How does a small helical protein grip a surface that mixes charged, polar and greasy groups? On this target, a bacterial thioredoxin-dependent peroxiredoxin, a loop carrying both lysine and aspartate leads into a helix, while nearby strands present aromatic rings. A binder has to cover the nonpolar parts and still find partners for any polar groups it shields from water.

Target sequence: MHGYHREHPTEEKILIEEGQSAPPFSLQSDSGEEVSLESLRGKPIVLYFYPKDDTPGYKKQACGIRDAWGEFQKRGAVVLGVSPDSEGSHAKFRDKHKLPFTLLADENHAVAESYGVWIEKSFAGKKYMGVARSTFVIDANGNLVKVMRRVKPDTHADDVLAALP

Starting minibinder, 89 residues: SELARLDREIERLKKEVEEVAAKGPFAKETMEIVDEVAEDMLELMKLFKTEEEVVEIAKQLLKGKGLSDEVIEKAGELYRVLVRKKEAQ

Backbone model:
């Protein structure tokens, strides 16, 4: 087996910085279609990571984008929300909240890992892995033009619109 | 249905937490903390055996962030219903 990788760099924290090429992804969407970074070349992309469907933060963040949707459309932006929830969960909650954008299922958290947002958290002294709420703005050429960490759901839509080219 | 009933109870309890938080000087920040802990709790509830266990831990986190006992008790009521709704889904 030549060229076979036997080791995953699970212990190394991946630093994602503005000006770099965005890590590739290909994930199942809430509609069952596969969505990849390459398939979206030519459009600015808002790729945001959130921990879980149907939580207070999810609702504020998703509804904020929905309520400002006309501004995202004027920019030609594709908005993609990513969490470890299943495509079935995404479909249910996209319909519940009438979201005009796509949710992607990263059930094995591999894309969150590649973007450096699958992090160690602590809850009452117990350690666990989870998604750090983060947003990446990717230009039409696939380059990261904005990296937003520790995103506040309340201001997210406005902050993203200010960051779009 | 039961999910619709739980949704109405959640909205009522959230307003009650807001009312209690408004008695203090930092109501907005207090509600942000309540919501953040709720999100962590719901993300992690599968790590715990019972509703009571996960809600009690969430309340301890609120206490560690300096929220008043009155806010903590009301938030605990909200958290129980949030857990029940998630389990019913």
């Amino acid at each position: 087996m030549h060229g076979y990788h036997r080791e995953h760099p699970t212990e190394e924290k991946i630093l994602i910085e503005e000006g770099q090429s965005a890590p590739p992804f290909s994930l199942q969407s809430d509609s069952g279609e596969e969505v990849s970074l390459e398939s979206l070349r030519g459009k600015p992309i808002v790729l945001y990571f959130y921990p879980k469907d149907d939580t207070p933060g999810y609702k504020k963040q998703a509804c904020g984008i929905r309520d400002a949707w006309g501004e995202f459309q004027k920019r030609g932006a594709v908005v993609l929300g990513v969490s470890p929830d299943s495509e079935g969960s995404h479909a249910k909650f996209r319909d519940k909240h009438k979201l005009p954008f796509t949710l992607l299922a990263d059930e094995n958290h591999a894309v969150a890992e590649s973007y450096g947002v699958w992090i160690e958290k602590s809850f009452a002294g117990k350690k666990y892995m989870g998604v750090a709420r983060s947003t990446f703005v990717i230009d039409a050429n696939g380059n990261l033009v904005k990296v937003m960490r520790r995103v506040k759901p309340d201001t997210h839509a406005d902050d993203v619109l200010a960051a779009l080219p | 249905s039961e999910l619709a009933r739980l949704d109405r109870e959640i909205e009522r309890l959230k307003k009650e937490v807001e009312e209690v938080a408004a008695k203090g000087p930092f109501a907005k920040e207090t509600m942000e903390i309540v919501d953040e802990v709720a999100e962590d709790m719901l993300e992690l509830m599968k790590l715990f055996k019972t509703e009571e266990e996960v809600v009690e831990i969430a309340k301890q986190l609120l206490k560690g962030k300096g929220l008043s006992d009155e806010v903590i008790e009301k938030a605990g009521e909200l958290y129980r219903v949030l857990v029940r709704k998630k389990e019913a889904q």

All structures and binding outcomes here are computed, not measured.

At the start, binder helix 2 runs past target T55 and P56 and reaches the rings of target F123 and Y128. Helix 3 also rests on F123, while helices 1 and 4 meet charged target residues. Each mutant is made from, and compared with, the best design so far, called the template. Substitutions always refer to the binder.

What does E39D do to binding?

Prediction: It enhances binding. In helix 2, binder E39 lies against target T55, hydrogen-bonds to it and to the G57 backbone, and forms a salt bridge with target R133. Aspartate, one methylene shorter, gives up the bridge but keeps the T55 and G57 contacts and adds packing on target Y58. Binder Q89 also lets go of target D54 and F93. The shorter acid may fit the start of the target helix well enough to outweigh these losses. E39D is carried forward.

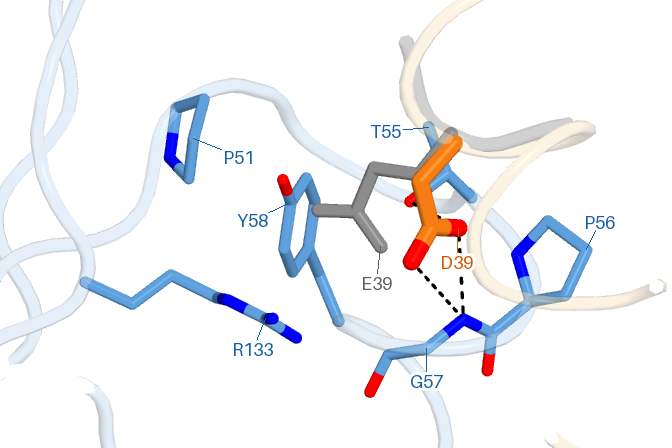
E39D beside target T55, G57, Y58 and R133, with the old side chain gray, the new one orange and target residues blue. These views use one predicted model apiece and draw its polar contacts as dashes; some don't hold up in repeat predictions, and the text doesn't count them.

What consequence do D35E, E43L and L82I together have for binding?

Prediction: Binding becomes much weaker. In the template, binder D35 touches target P56 and pairs with K60, binder E43 touches target P51 and Y128 and pairs with K121, and binder L82 grazes P56. The mutant cannot be placed reliably on the target, so its contacts are unknown and no single substitution can be blamed. The template stays.

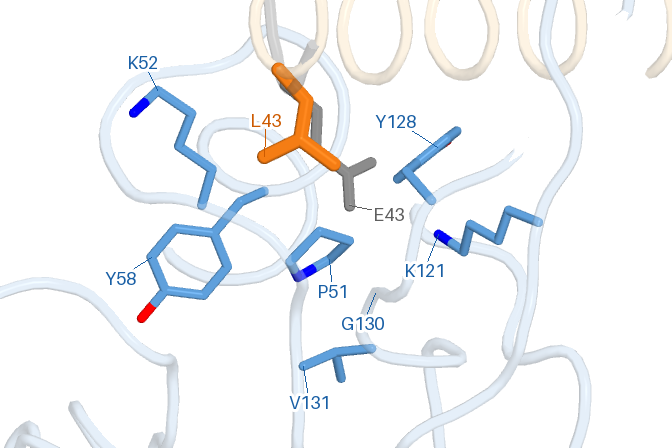
E43L among target P51, K121 and Y128.

Verdict on L42F?

Prediction: Detrimental. Binder L42, in helix 2, rests against target T55. With phenylalanine there, the model finds no dependable binding arrangement. A rigid, larger ring may fit poorly where leucine meets the target loop. L42 is retained.

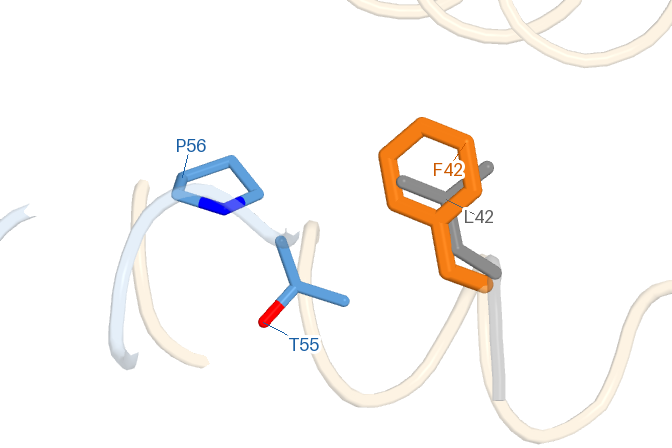
L42F next to target T55 and P56.

Does K85E reduce binding to the target?

Prediction: No, it greatly increases it. Binder K85, in helix 4, forms a salt bridge with target D54 but sits near the like charge of target K96. Glutamate reverses the arrangement, bridging to K96 while lying near D54, and binder K86 gains a hydrogen bond to the D54 backbone. Each version has an attraction and a repulsion, so the gain may come from a better-placed bridge or from the added backbone bond. K85E joins E39D in the template.

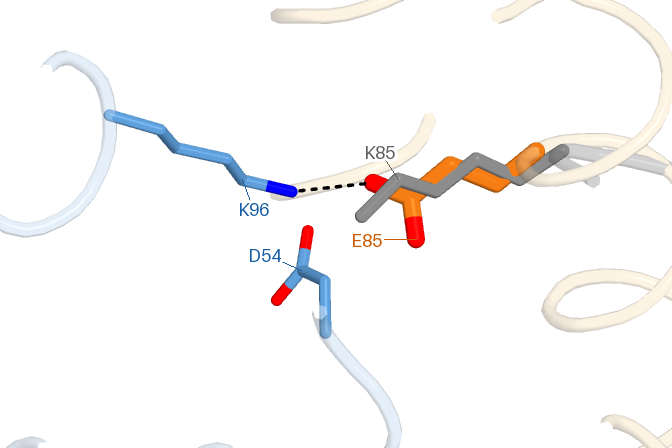
K85E with target D54 and K96.

What does K86H do to binding?

Prediction: It leaves binding about unchanged. Binder K86 lies along target K52 and hydrogen-bonds to the backbone of target D53 and D54. Histidine keeps only the D54 bond and packs against that residue instead, apparently an even trade. The template keeps K86.

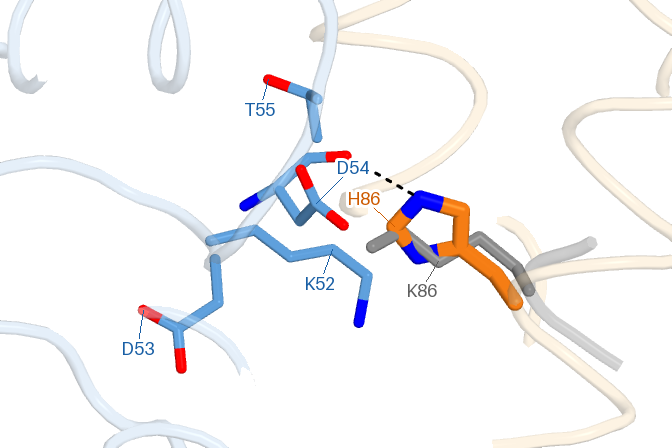
K86H beside target K52, D53 and D54.

What consequence does A58W have for binding?

Prediction: Binding becomes much weaker. Binder A58, in helix 3, has no consistent contact with the target. Tryptophan reaches target F123, and binder L82 settles onto target P56. These added contacts do not explain the loss, though so large a ring could disturb the binder's own helix packing. A58 stays.

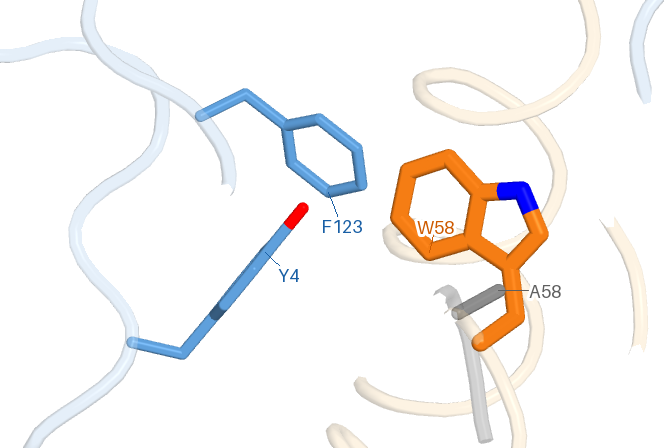
A58W with target Y4 and F123.

Verdict on D39T, L61M and E85Q together?

Prediction: Strongly detrimental. Binder T39 still touches target T55 and bonds to the G57 backbone, but loses the T55 hydrogen bond and the Y58 contact. In helix 3, M61 meets target F123 as leucine does. Binder Q85 only brushes target K96, without a salt bridge. Elsewhere, binder K14 nears the like charge of target K60, and binder I57 touches target A124. Removing two acids is a plausible cause, but the effects cannot be separated. None is kept.

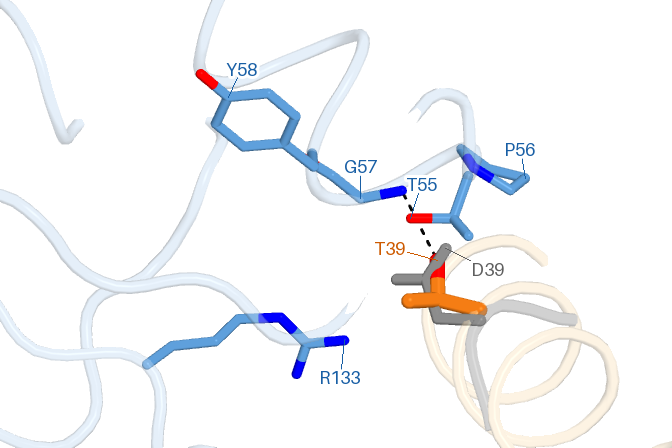
D39T beside target T55, G57 and Y58.

Does E85W reduce binding to the target?

Prediction: Yes, it reduces it sharply. Tryptophan lies against target D54, removing the repulsion there but also the salt bridge to target K96. Binder K86 loses its bond to the D54 backbone. New contacts from binder D39 to target R133 and from binder L82 to target P56 seem not to compensate in this template, which keeps E85.

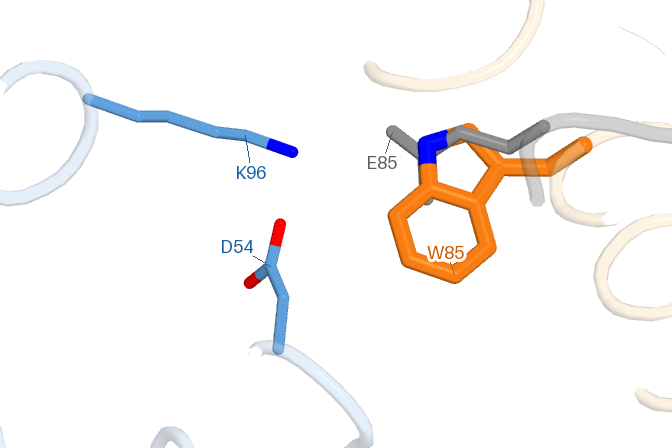
E85W with target D54 and K96.

What does D7Q do to binding?

Prediction: It impairs binding. In the template, binder D7 reaches from helix 1 to form a salt bridge with target K96, the lysine that binder E85 also engages. Neutral glutamine makes only glancing contact, which suggests that the negative charge is what counts here. D7 stays.

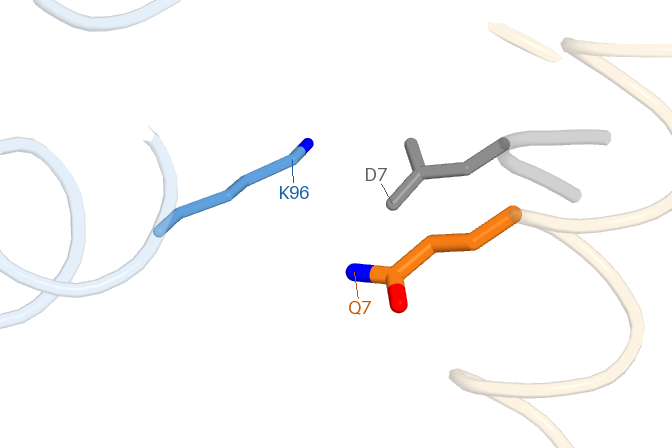
D7Q near target K96.

What consequence do D35A, E43P and K86R together have for binding?

Prediction: Binding becomes much weaker. The mutant lacks the acids that pair with target K60 and K121, and replaces the lysine that bonds to the backbone of target D53 and D54. Its position on the target is uncertain. Proline, which cannot donate a backbone hydrogen bond, may also distort helix 2, although its share of the loss is unknown. The template is unchanged.

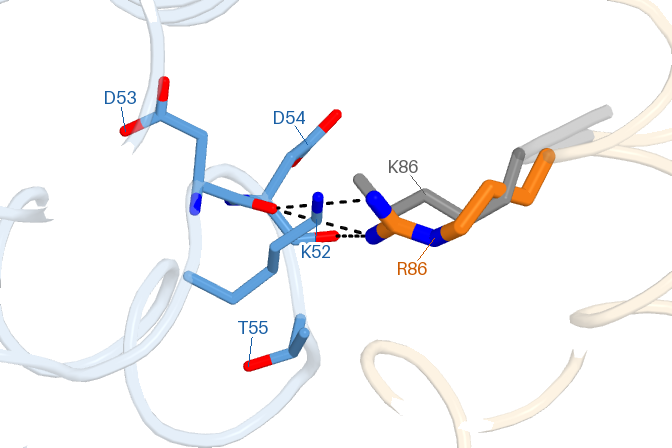
K86R beside target K52, D53 and D54.

Verdict on M41T, I57T and L82D together?

Prediction: Strongly detrimental. Binder I57 rests on target F123, while binder M41 and L82 lightly touch target F123 and P56, respectively. All three become smaller and more polar, and no trustworthy complex emerges. Lost hydrophobic packing, at the interface or within the binder, is a reasonable inference for the group. None is carried forward.

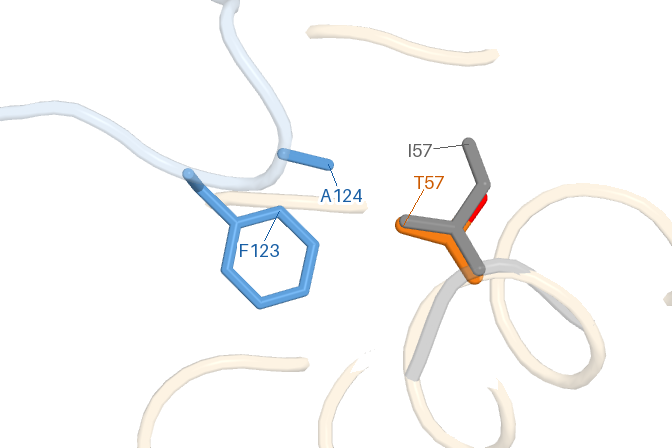
I57T near target F123 and A124, with the mutant laid onto the template's pose.

Does E43A reduce binding to the target?

Prediction: No, binding holds at about the same level. Alanine gives up the helix 2 glutamate's salt bridge with target K121 and its packing against target P51 and Y128, touching target K52 instead. The bridge therefore seems dispensable, perhaps because pairing two charges barely repays the cost of taking water from them. With no gain, the template keeps E43.

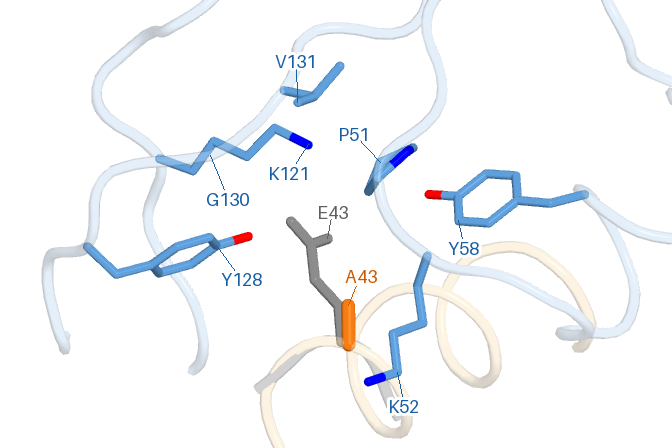
E43A among target P51, K52, K121 and Y128.

What does E43Y do to binding?

Prediction: It impairs binding. Tyrosine loses the bridge to target K121, but covers target P51, K52 and Y128 and hydrogen-bonds to the M129 backbone. Other contacts shift: binder K86 leaves target K52 and binder K14 nears target K60, although binder D39 gains a bridge to target R133 and binder E85 escapes target D54. Since alanine does without the K121 bridge, the ring's bulk is the likelier problem. E43 stays.

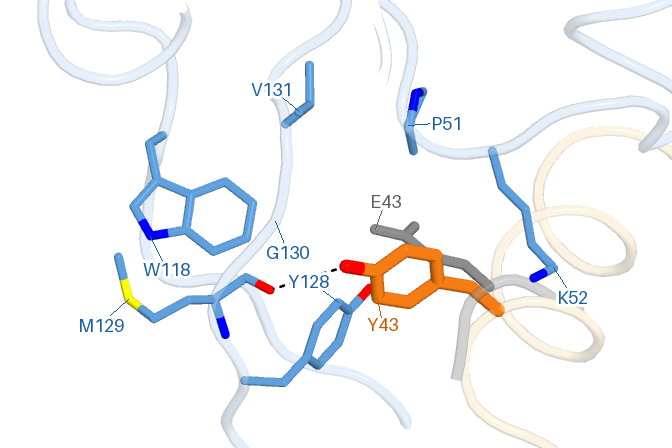
E43Y among target P51, K52, Y128 and M129.

What consequence do L78Y, E85W and K86H together have for binding?

Prediction: Binding becomes stronger. All three sit in helix 4. Binder L78 has no lasting target contact, and Y78 just reaches target P56. W85 trades the bridge to target K96 for packing on target D54. H86 lies against target K52 and D54, keeping the backbone bond to D54 but not to D53. Binder L42 and L82 gain packing on target K52 and P56, respectively.

On this same template, E85W alone is predicted to be very harmful and K86H alone neutral, so the substitutions appear to depend on one another, perhaps by reseating the helix. L78Y is never tested alone and cannot take sole credit. All three enter the template.

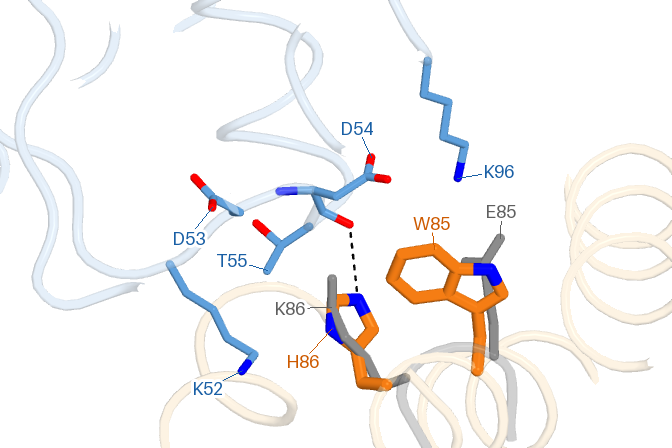
K86H and E85W with target K52, D53, D54 and K96.

Verdict on K28Y, D39F and L42Q together?

Prediction: Strongly detrimental. Binder K28 only skims target D154, but D39 hydrogen-bonds to target T55 and G57, and L42 covers target K52 and T55. The mutant has no reliable placement. Phenylalanine cannot make aspartate's side-chain hydrogen bonds, and glutamine makes a greasy contact polar, so either could contribute. The template stays.

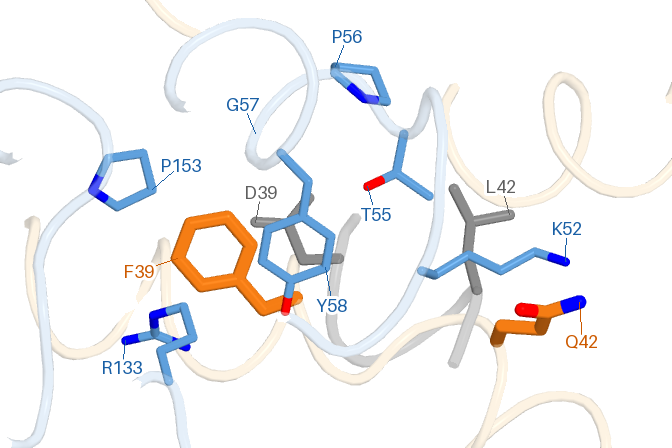
D39F and L42Q with target K52, T55, G57 and Y58.

Does L47M reduce binding to the target?

Prediction: No, binding is essentially unchanged. At the end of binder helix 2, leucine and methionine both lie against target K126 and Y128. This spot seems to accept either medium-sized nonpolar side chain. L47 is retained.

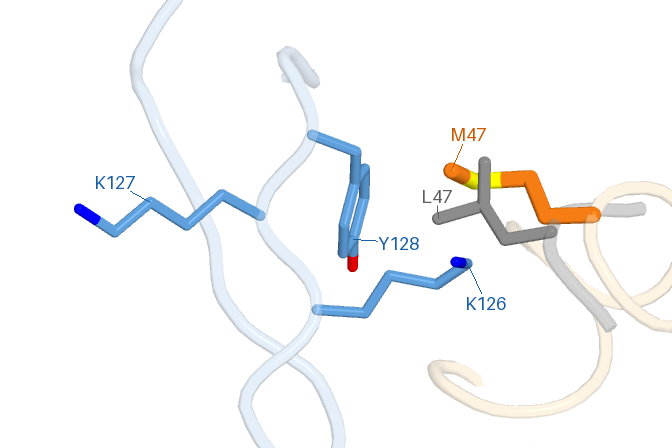
L47M beside target K126, K127 and Y128.

What does D35E do to binding?

Prediction: It leaves binding about the same. Either acid at this helix 2 position touches target P56 and forms a salt bridge with target K60, whose flexible side chain probably accommodates the extra length. This hints that D35E is not the main fault in its earlier combination with E43L and L82I, though the template differs. D35 stays.

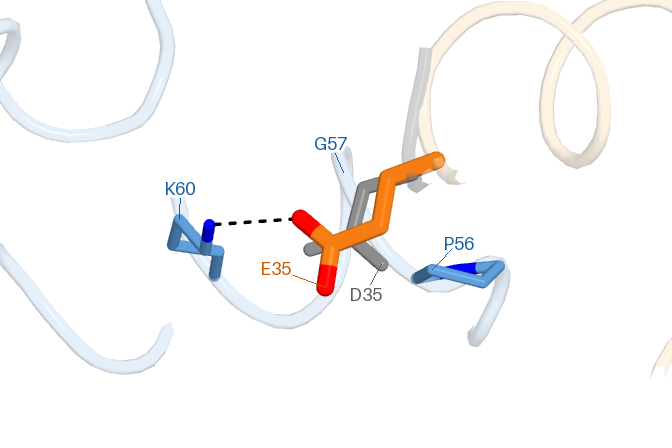
D35E with target P56, G57 and K60.

What consequence does L42T have for binding?

Prediction: Binding becomes much weaker. Binder L42 spans target K52 and T55, whereas the threonine mutant cannot be positioned with confidence. Threonine is shorter, more polar and less suited to a helix. Together with the L42F result, this suggests that the position needs leucine's size and shape as well as its greasiness. L42 stays.

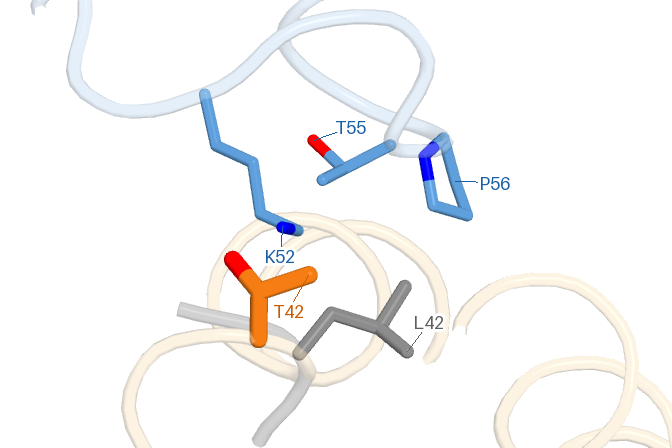
L42T near target K52, T55 and P56, with the mutant laid onto the template's pose.

The best design overall is the template that carries E39D, L78Y, K85W and K86H relative to the start. Its predicted binding is far better than the starting design's, and its interface is modelled with confidence.

Final sequence: SELARLDREIERLKKEVEEVAAKGPFAKETMEIVDEVADDMLELMKLFKTEEEVVEIAKQLLKGKGLSDEVIEKAGEYYRVLVRWHEAQ

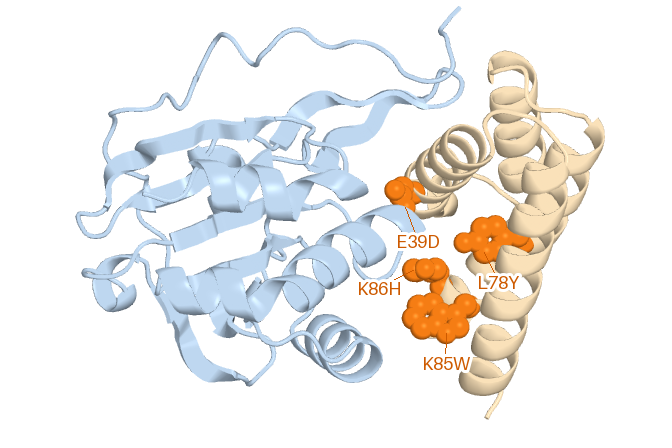
The whole final complex, with the target pale blue, the binder pale orange and side chains that differ from the start as orange spheres.

What does this target want from a binder? The predictions favor a close fit to the target stretch from K52 to Y58, with a short, hydrogen-bonding aspartate at binder position 39 and leucine at 42. Beside that, nonpolar binder residues L44, L47, F48, I57 and L61 cover target F123 and Y128. Of these, only position 47 is varied alone, and it also accepts methionine.

Acids face the surrounding target lysines, but their predicted value differs. Binder D7 is favored opposite target K96, either acid serves at binder position 35 opposite target K60, and binder E43 can give up its bridge to become alanine. In helix 4, the predictions favor glutamate over lysine or tryptophan at 85 when L78 and K86 are present, and favor Y78, W85 and H86 as a set still more.

They disfavor aromatic bulk at binder positions 42, 43 and 58, threonine at 42, loss of the charge at 7, and W85 without its companions. Several of those mutants add contacts and are still predicted to bind less well, so each new contact has to be judged by what happens to the rest of the interface.